# Nanobody substitutions against a DNA binding HTH domain-containing protein

The target is a DNA binding HTH domain-containing protein from Enterobacteriaceae.

Target sequence: MLTQDLPSELFETTIPDSPTQMQPDSWATLLGQWADRALRSGHQNLLSEAQPEMERTLLTTALRHTQGHKQEAARLLGWGRNTLTRKLKELGME

Starting nanobody (VHH), numbered sequentially along the chain: QVQLVESGGGLVQVGGSLRLSCVVSGSTFDISGTGWYRQAPGKRREMVADINIFGIISYAGSVKGRFTISRDNAKKTSYLQMNNVKPEDTGVYYCRLTSSRDYWGQGTQVTVSS

Backbone model:
């Protein structure tokens, strides 16, 4: 639902009644807050910053879960072997 | 041009508290995460605390529970609250913007005395 009370309402999300409830469960809200801040500051190409950071975070977490076993970490992320090799290079994690 | 200016360093007694600030010029702050690093004499620069662009906070094990990182986006400022400081916390503390490019401050000295 789009509301007229929000300055850049571009999606149907509702604003939560309690900020405390939103923070523990809402990485999407935190991403949106970052994006709004970046756009208000005149930045463009937000995906060029957000996508590598998201991938680095997920890959680091998966590697920790698999105790460094790369093929297993890739499988947890839904990546094939070739994709993992390319992403490690692109993200500076070889 | 991006400038990072740390302040708040100085002498602090063991068990005391100190708050470091890092004011960032310009809009690069708004797309970046923030971090604090430190370097003791004769040691490598090490991460102390970090907030990434998704708001995920990480701490070095040696400071967890004693230090708190935060940011004020309106003031373009990153903070490191240092509580219950120990002699091993002595060193130069550097502010970092965490983005596709590295930006570092000049550092501020923290000396913990007994």
């Amino acid at each position: 639902m789009l509301t007229q009370d929000l300055p850049s309402e571009l999606f149907e999300t509702t604003i939560p009644d309690s900020p405390t409830q939103m923070q523990p469960d809402s990485w999407a809200t935190l991403l949106g807050q970052w994006a709004d801040r970046a756009l208000r500051s005149g930045h463009q190409n937000l995906l060029s910053e957000a996508q590598p950071e998201m991938e680095r975070t997920l890959l680091t977490t998966a590697l920790r879960h698999t105790q460094g076993h790369k093929q297993e970490a890739a499988r947890l992320l839904g990546w094939g072997r070739n994709t993992l090799t390319r992403k490690l290079k692109e993200l500076g994690m070889e | 041009q991006v400038q990072l200016v740390e302040s708040g360093g100085g002498l602090v007694q063991v068990g005391g508290s100190l708050r470091l600030s890092c004011v960032v010029s310009g809009s690069t702050f708004d797309i970046s995460g923030t971090g604090w690093y430190r370097q003791a004499p004769g040691k490598r620069r090490e991460m102390v605390a970090d907030i990434n662009i998704f708001g995920i906070i990480s701490y070095a094990g040696s400071v967890k529970g004693r230090f708190t990182i935060s940011r004020d986006n309106a003031k373009k400022t990153s903070y490191l609250q240092m509580n219950n400081v120990k002699p091993e916390d002595t060193g130069v503390y550097y502010c970092r913007l965490t983005s596709s490019r590295d930006y570092w401050g000049q550092g501020t000295q923290v000396t913990v005395s007994s």

All structures and binding outcomes below are computational predictions, and none has been measured.

## 1. F54L + S99G + D102L

This mutant ranks higher than the starting nanobody and becomes the best design so far. The binder adopts a different pose. In CDR2, F54 lay against target L31, E53 and M54, whereas L54 meets target L30 and L31, a plausible aliphatic match. In CDR3, S99 grazed target E49, and G99 only brushes S48, E49, P52 and R56. Position 102 makes no stable contact as either residue. The gain cannot be assigned to one substitution.

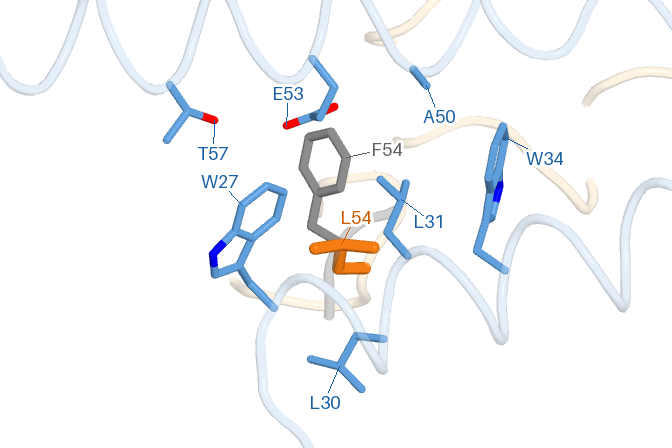
F54L near target L30, L31, W34 and E53, with the old side chain in gray, the new one in orange and target residues in blue. In every panel, a dashed line is a polar contact in that particular model; only those that persist from model to model count as bonds in the text.

## 2. S27A + I31T + G99D

These substitutions rank far lower than the best design so far, and no reliable binding pose emerges. In CDR1, I31 rested against target W34, A38 and H43, with a backbone hydrogen bond to W34, while S27 only skimmed H43. Threonine offers less nonpolar surface than isoleucine, and D99 would bring a negative charge near target E49. Either could contribute.

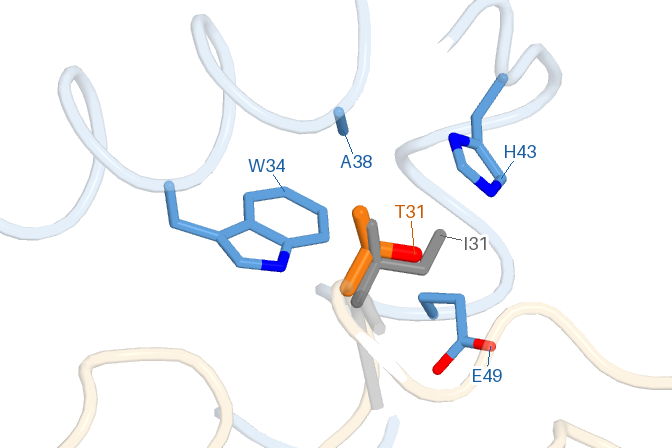
I31T with target W34, A38, H43 and E49.

## 3. I31F + I56D + G99S

The mutant ranks far lower, and its placement on the target is uncertain. Phenylalanine keeps binder position 31 hydrophobic, but its ring may fit poorly among target W34, A38 and H43. I56D adds a charge at a CDR2 position with no lasting contact, and G99S restores the starting serine. Their separate effects are unresolved here.

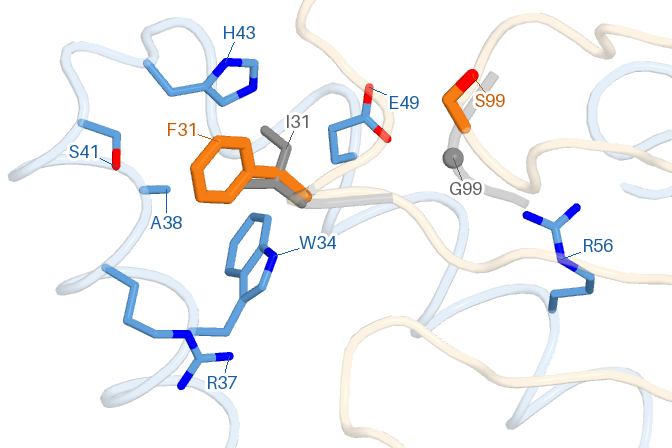
I31F and G99S with target W34, A38, H43, E49 and R56 among the residues drawn.

## 4. I31T

On its own, I31T ranks far lower, with no dependable model of the complex. It is therefore enough to account for the drop in mutant 2. Threonine retains the branching of isoleucine but is shorter and carries a hydroxyl, which probably suits the largely nonpolar site around target W34 and A38 poorly.

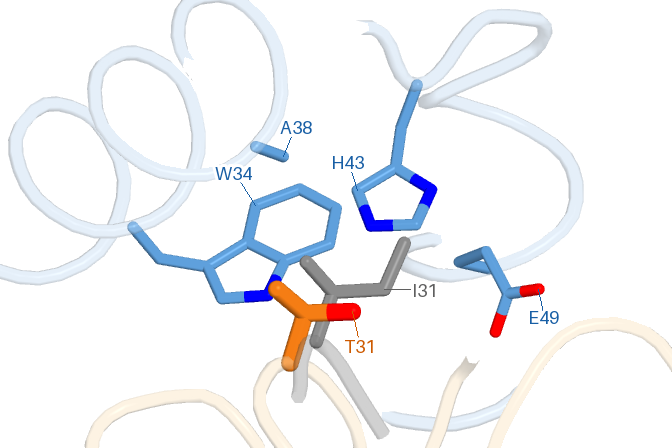
I31T with target W34, A38, H43 and E49.

## 5. I31N

Asparagine at this position also ranks far lower and leaves the pose unresolved. It is roughly the size of isoleucine, but its amide needs hydrogen-bond partners. Together with I31T, the result suggests that a polar side chain is costly against target W34 and A38.

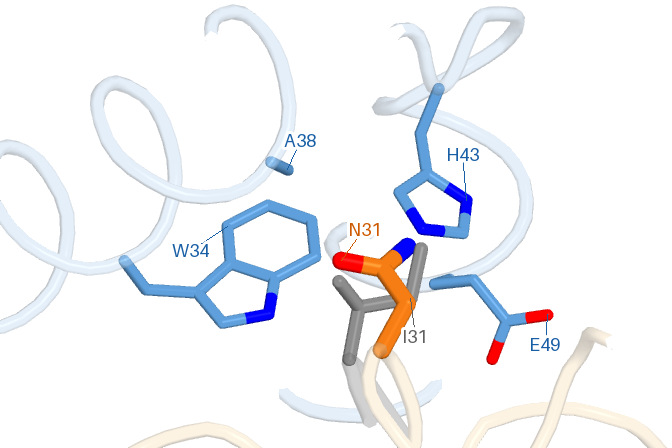
I31N with target W34, A38, H43 and E49.

## 6. G99S

G99S ranks about the same as the best design so far and is not carried forward. Where glycine made only glancing contacts, serine sits against target E49 and hydrogen-bonds to it. The added bond brings no evident gain, perhaps because it replaces bonds to water. This reversion is thus unlikely to explain the drop in mutant 3.

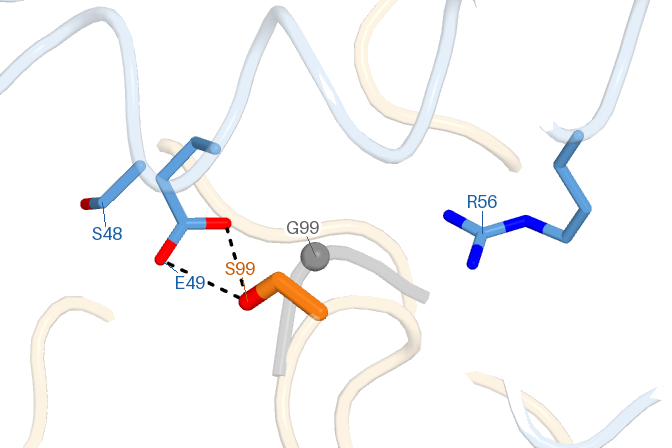
G99S with target S48, E49 and R56.

## 7. S32G

The S32G mutant ranks lower. In CDR1, S32 hydrogen-bonded to target E49, whereas glycine has no persistent contact. Losing the hydroxyl is a plausible cause in this pose, although glycine could also loosen the loop next to binder I31.

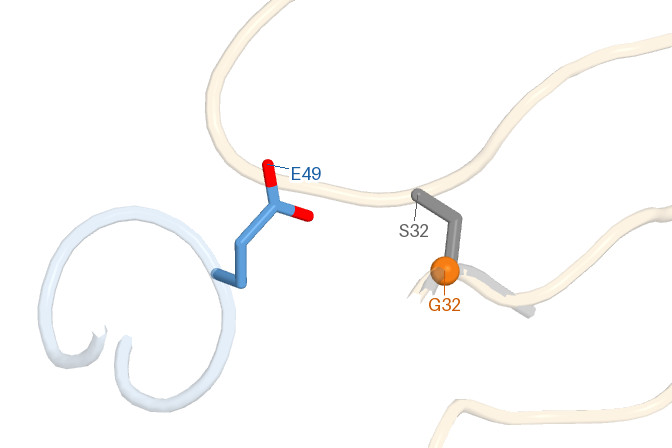
S32G with target E49.

## 8. D30S + I31W + L54A

This combination ranks far lower and yields no trustworthy pose. D30S removes the CDR1 carboxylate that hydrogen-bonded to target H43. I31W puts a much larger side chain at the site formed by target W34, A38 and H43, and L54A trims the one that met target L30 and L31. Crowding and lost contact are both possible causes.

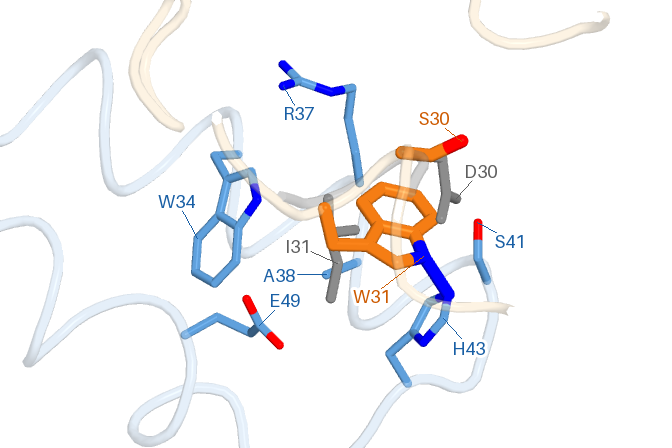
I31W and D30S with target W34, R37, A38, S41, H43 and E49.

## 9. D30L

D30L ranks lower. The aspartate hydrogen-bonded to target H43, but leucine cannot do so and finds no stable contact of its own. Binder S27 forms a hydrogen bond to H43 instead, apparently without making up the loss. Binder position 30 seems better served by a hydrogen-bond acceptor than by a hydrophobic group.

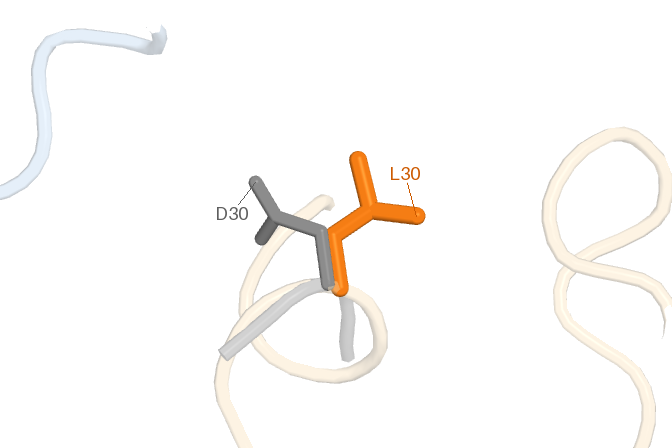
D30L, with the old binder laid onto the new pose and no target residue close enough to draw.

## 10. T98S

T98S ranks higher and becomes the best design so far. Both threonine and serine hydrogen-bond to target E53 from CDR3, but the pose shifts. The binder's G99 and S100 backbones gain hydrogen bonds to target R56 and E49, respectively, and binder L102 settles against R56. Binder D50 no longer lies near the like-charged target E53, binder N52 loses contact with that glutamate, and the bond from binder S32 to E49 disappears. Removing the methyl group may let CDR3 seat better while keeping the useful hydroxyl.

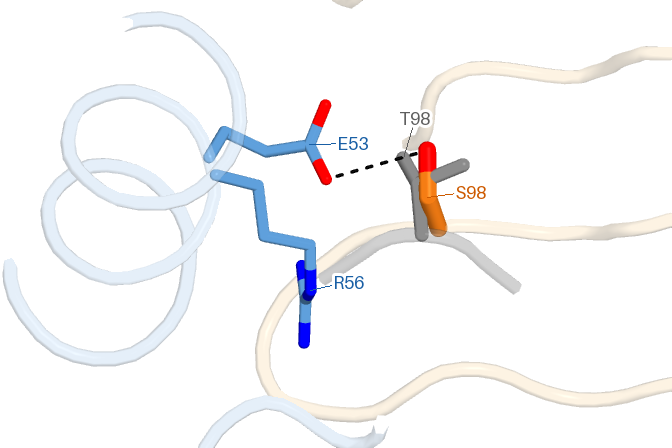
T98S with target E53 and R56.

## 11. T28I + L54F + I56A

Against the design now carrying T98S, this mutant ranks lower. Position 28 in CDR1 only grazes target H43 and E49 as either residue. F54 keeps the contacts of L54 with target L30 and L31 but loses W27. Binder I56, which touches target L30 in this pose, loses that contact as alanine. Binder D30 also disengages from target H43. Thinner hydrophobic contact from CDR2 may contribute, though no substitution is isolated.

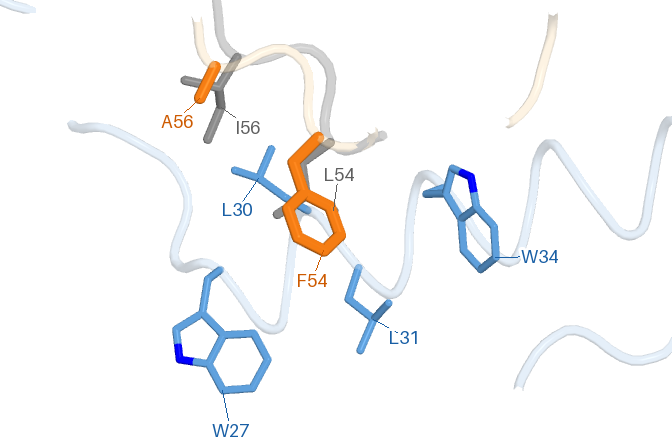
L54F and I56A with target W27, L30, L31 and W34.

## 12. I53R

Arginine at binder position 53 ranks lower. In CDR2, I53 lay against target W34, A50 and E53. R53 keeps W34 and E53, forms salt bridges with E49 and E53 and adds hydrogen bonds, but loses A50 and approaches the positive target R56. Binder T28 and R101 gain contacts, while binder I31 loses target E49, L54 loses target L31 and S98 no longer bonds to E53. The salt bridges apparently do not repay the cost of placing a charge in this partly nonpolar site and disturbing its neighbours.

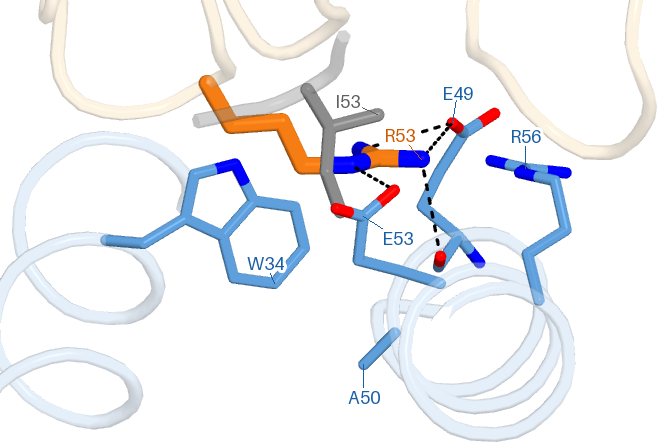
I53R with target W34, E49, A50, E53 and R56.

## 13. I53F

With I53F the design ranks higher, making it the best design so far. Phenylalanine retains the contacts with target W34, A50 and E53 and also reaches target L31. The adjacent binder L54 gains contact with W34. The larger ring probably fills this hydrophobic site more completely without introducing a charge.

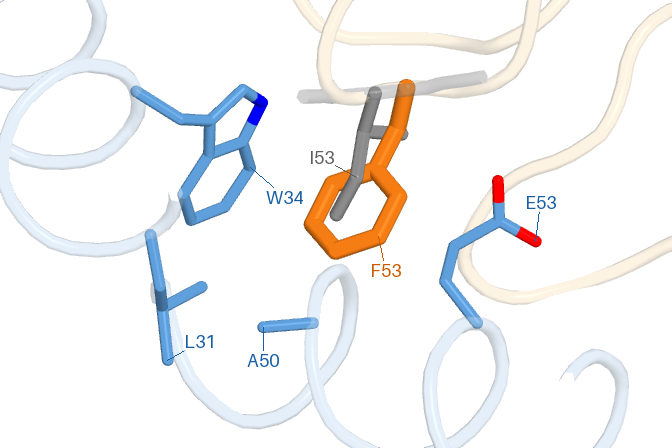
I53F with target L31, W34, A50 and E53.

## 14. S27N

S27N leaves the ranking essentially unchanged and is not retained. Serine and asparagine both make only fleeting contact with target H43. This CDR1 position appears peripheral, so exchanging one small polar residue for another matters little.

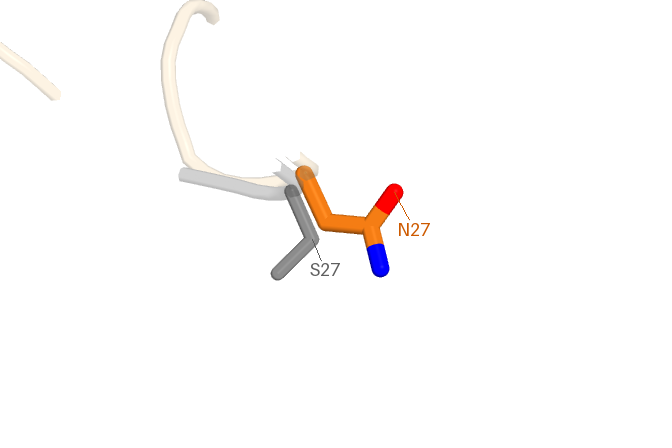
S27N, with no target residue close enough to draw.

## 15. S27V + S32G + G33N

Together, these CDR1 substitutions rank far lower. V27 and G32 give up the light contacts that the serines made with target H43 and E49. N33 presses against target E53 and hydrogen-bonds to it, where glycine hardly reached. Binder T28 gains contact with H43, but L54 loses target W34 and the S100 backbone loses its bond to target R56. The new side chain at 33 may displace the other loops, although S32G already ranked lower alone in an earlier pose.

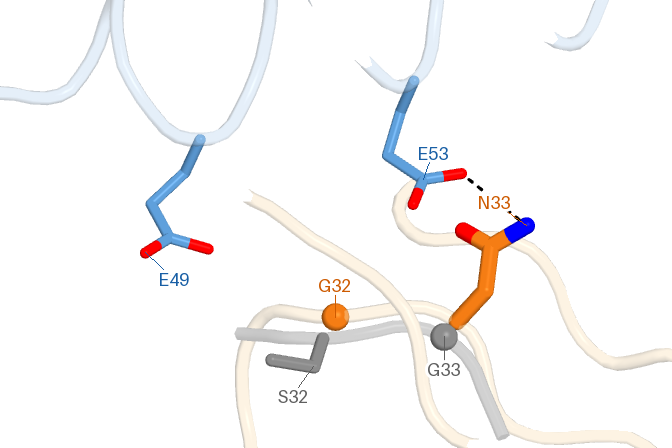
G33N and S32G with target E49 and E53.

## 16. S27L + F53L + L102W

This mutant ranks far lower than the best design so far. Binder L53 keeps target W34 and E53 but no longer reaches L31 or A50. W102 keeps target R56 but loses G92, and L27 loses the slight contact with target H43. Binder S32 regains its bond to E49, yet L54 leaves W34 and the S100 backbone loses its bonds to E49 and R56. An underfilled site at 53 is a plausible contributor, but the other substitutions may share the cost.

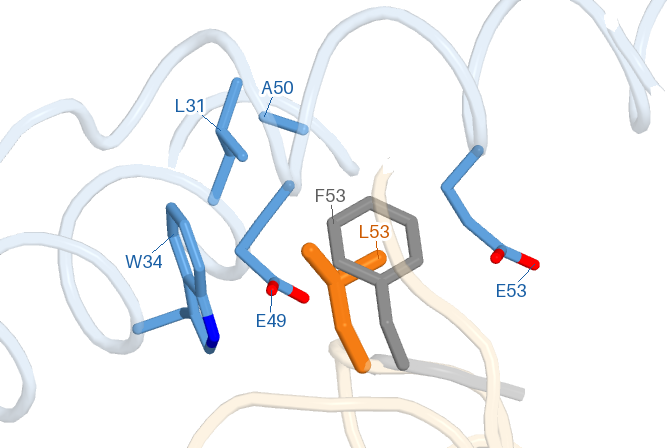
F53L with target L31, W34, E49, A50 and E53.

## 17. I56L

The I56L mutant ranks level with the best design so far, so isoleucine stays. Both side chains rest against target L30. This contact seems insensitive to where the aliphatic chain branches.

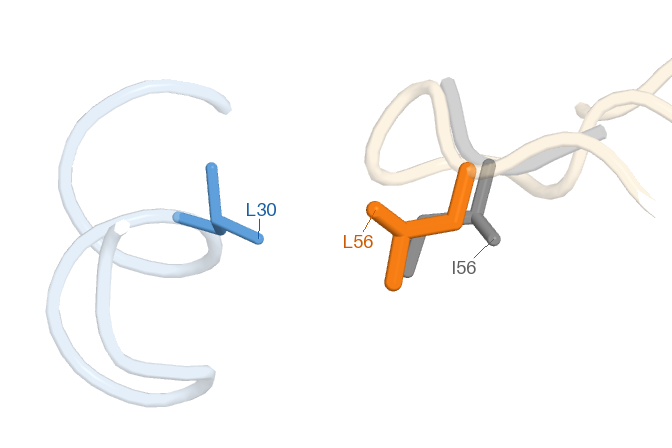
I56L with target L30.

## 18. D30S + I31G + G99S

These substitutions rank lower. Binder S30 loses the aspartate's hold on target H43. G31 preserves the backbone hydrogen bond to target W34 but loses the side-chain contacts with W34, A38, H43 and E49. The S99 backbone bonds to target E53 as well as R56, while binder S100 loses its bond to R56. Because G99S alone was neutral earlier, the CDR1 losses are the likelier cause. Unlike the other mutants at position 31, this one retains a pose, perhaps because glycine adds neither bulk nor a polar side chain, or because the improved design is more tolerant.

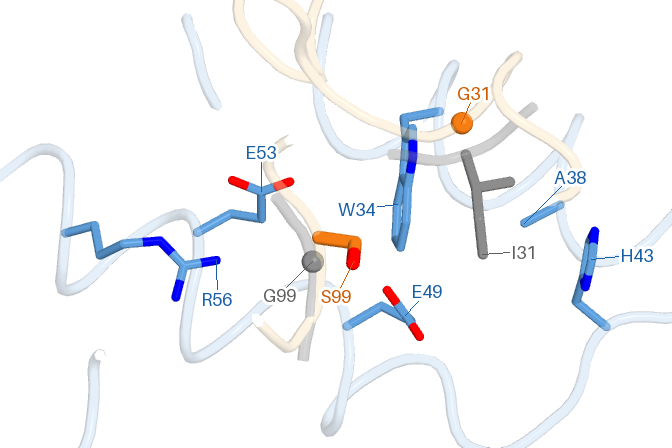
G99S and I31G with target W34, A38, H43, E49, E53 and R56.

## Final design and target preferences

The best design overall is mutant 13, which carries I53F + F54L + T98S + S99G + D102L. It ranks far higher than the starting nanobody, and its interface is predicted with confidence.

Final sequence: QVQLVESGGGLVQVGGSLRLSCVVSGSTFDISGTGWYRQAPGKRREMVADINFLGIISYAGSVKGRFTISRDNAKKTSYLQMNNVKPEDTGVYYCRLSGSRLYWGQGTQVTVSS

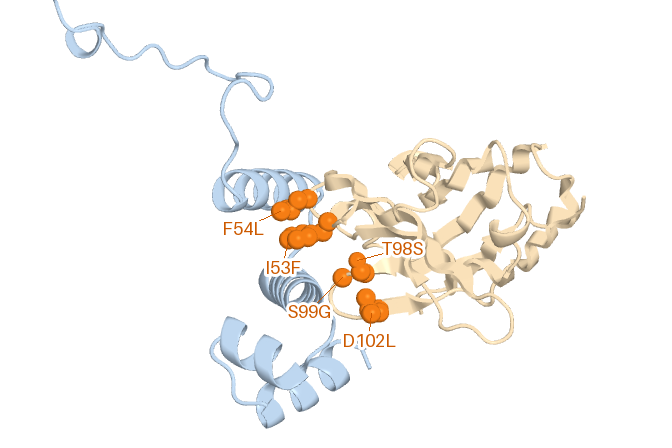
The final complex, with the target in pale blue, the binder in pale orange and side chains that differ from the start as orange spheres.

The predictions favor hydrophobic coverage of the helical surface around target W34. Binder I31 meets W34 and A38, and every design that replaces it ranks lower, with the polar threonine and asparagine each sufficient for a large drop. At binder position 53, phenylalanine spans target L31, W34, A50 and E53 and outranks isoleucine. Aliphatic residues at binder positions 54 and 56 extend the coverage to target L30, with isoleucine and leucine comparable at 56.

Around this patch, the predictions favor a hydrogen-bond acceptor, binder D30, for target H43, and small CDR3 residues for the charged target surface. Binder S98 bonds to E53, the G99 and S100 backbones engage R56, and S100 also bonds to E49. Binder L102 lies against target R56 and G92, although its contribution is not isolated.

The changes to avoid, on these predictions, are polar side chains at binder position 31, arginine at 53, leucine at 30 and glycine at 32, and probably also large aromatics at 31. Added hydrogen bonds or salt bridges to target E49 and E53 do not reliably improve the ranking, particularly when they come at the expense of hydrophobic contact.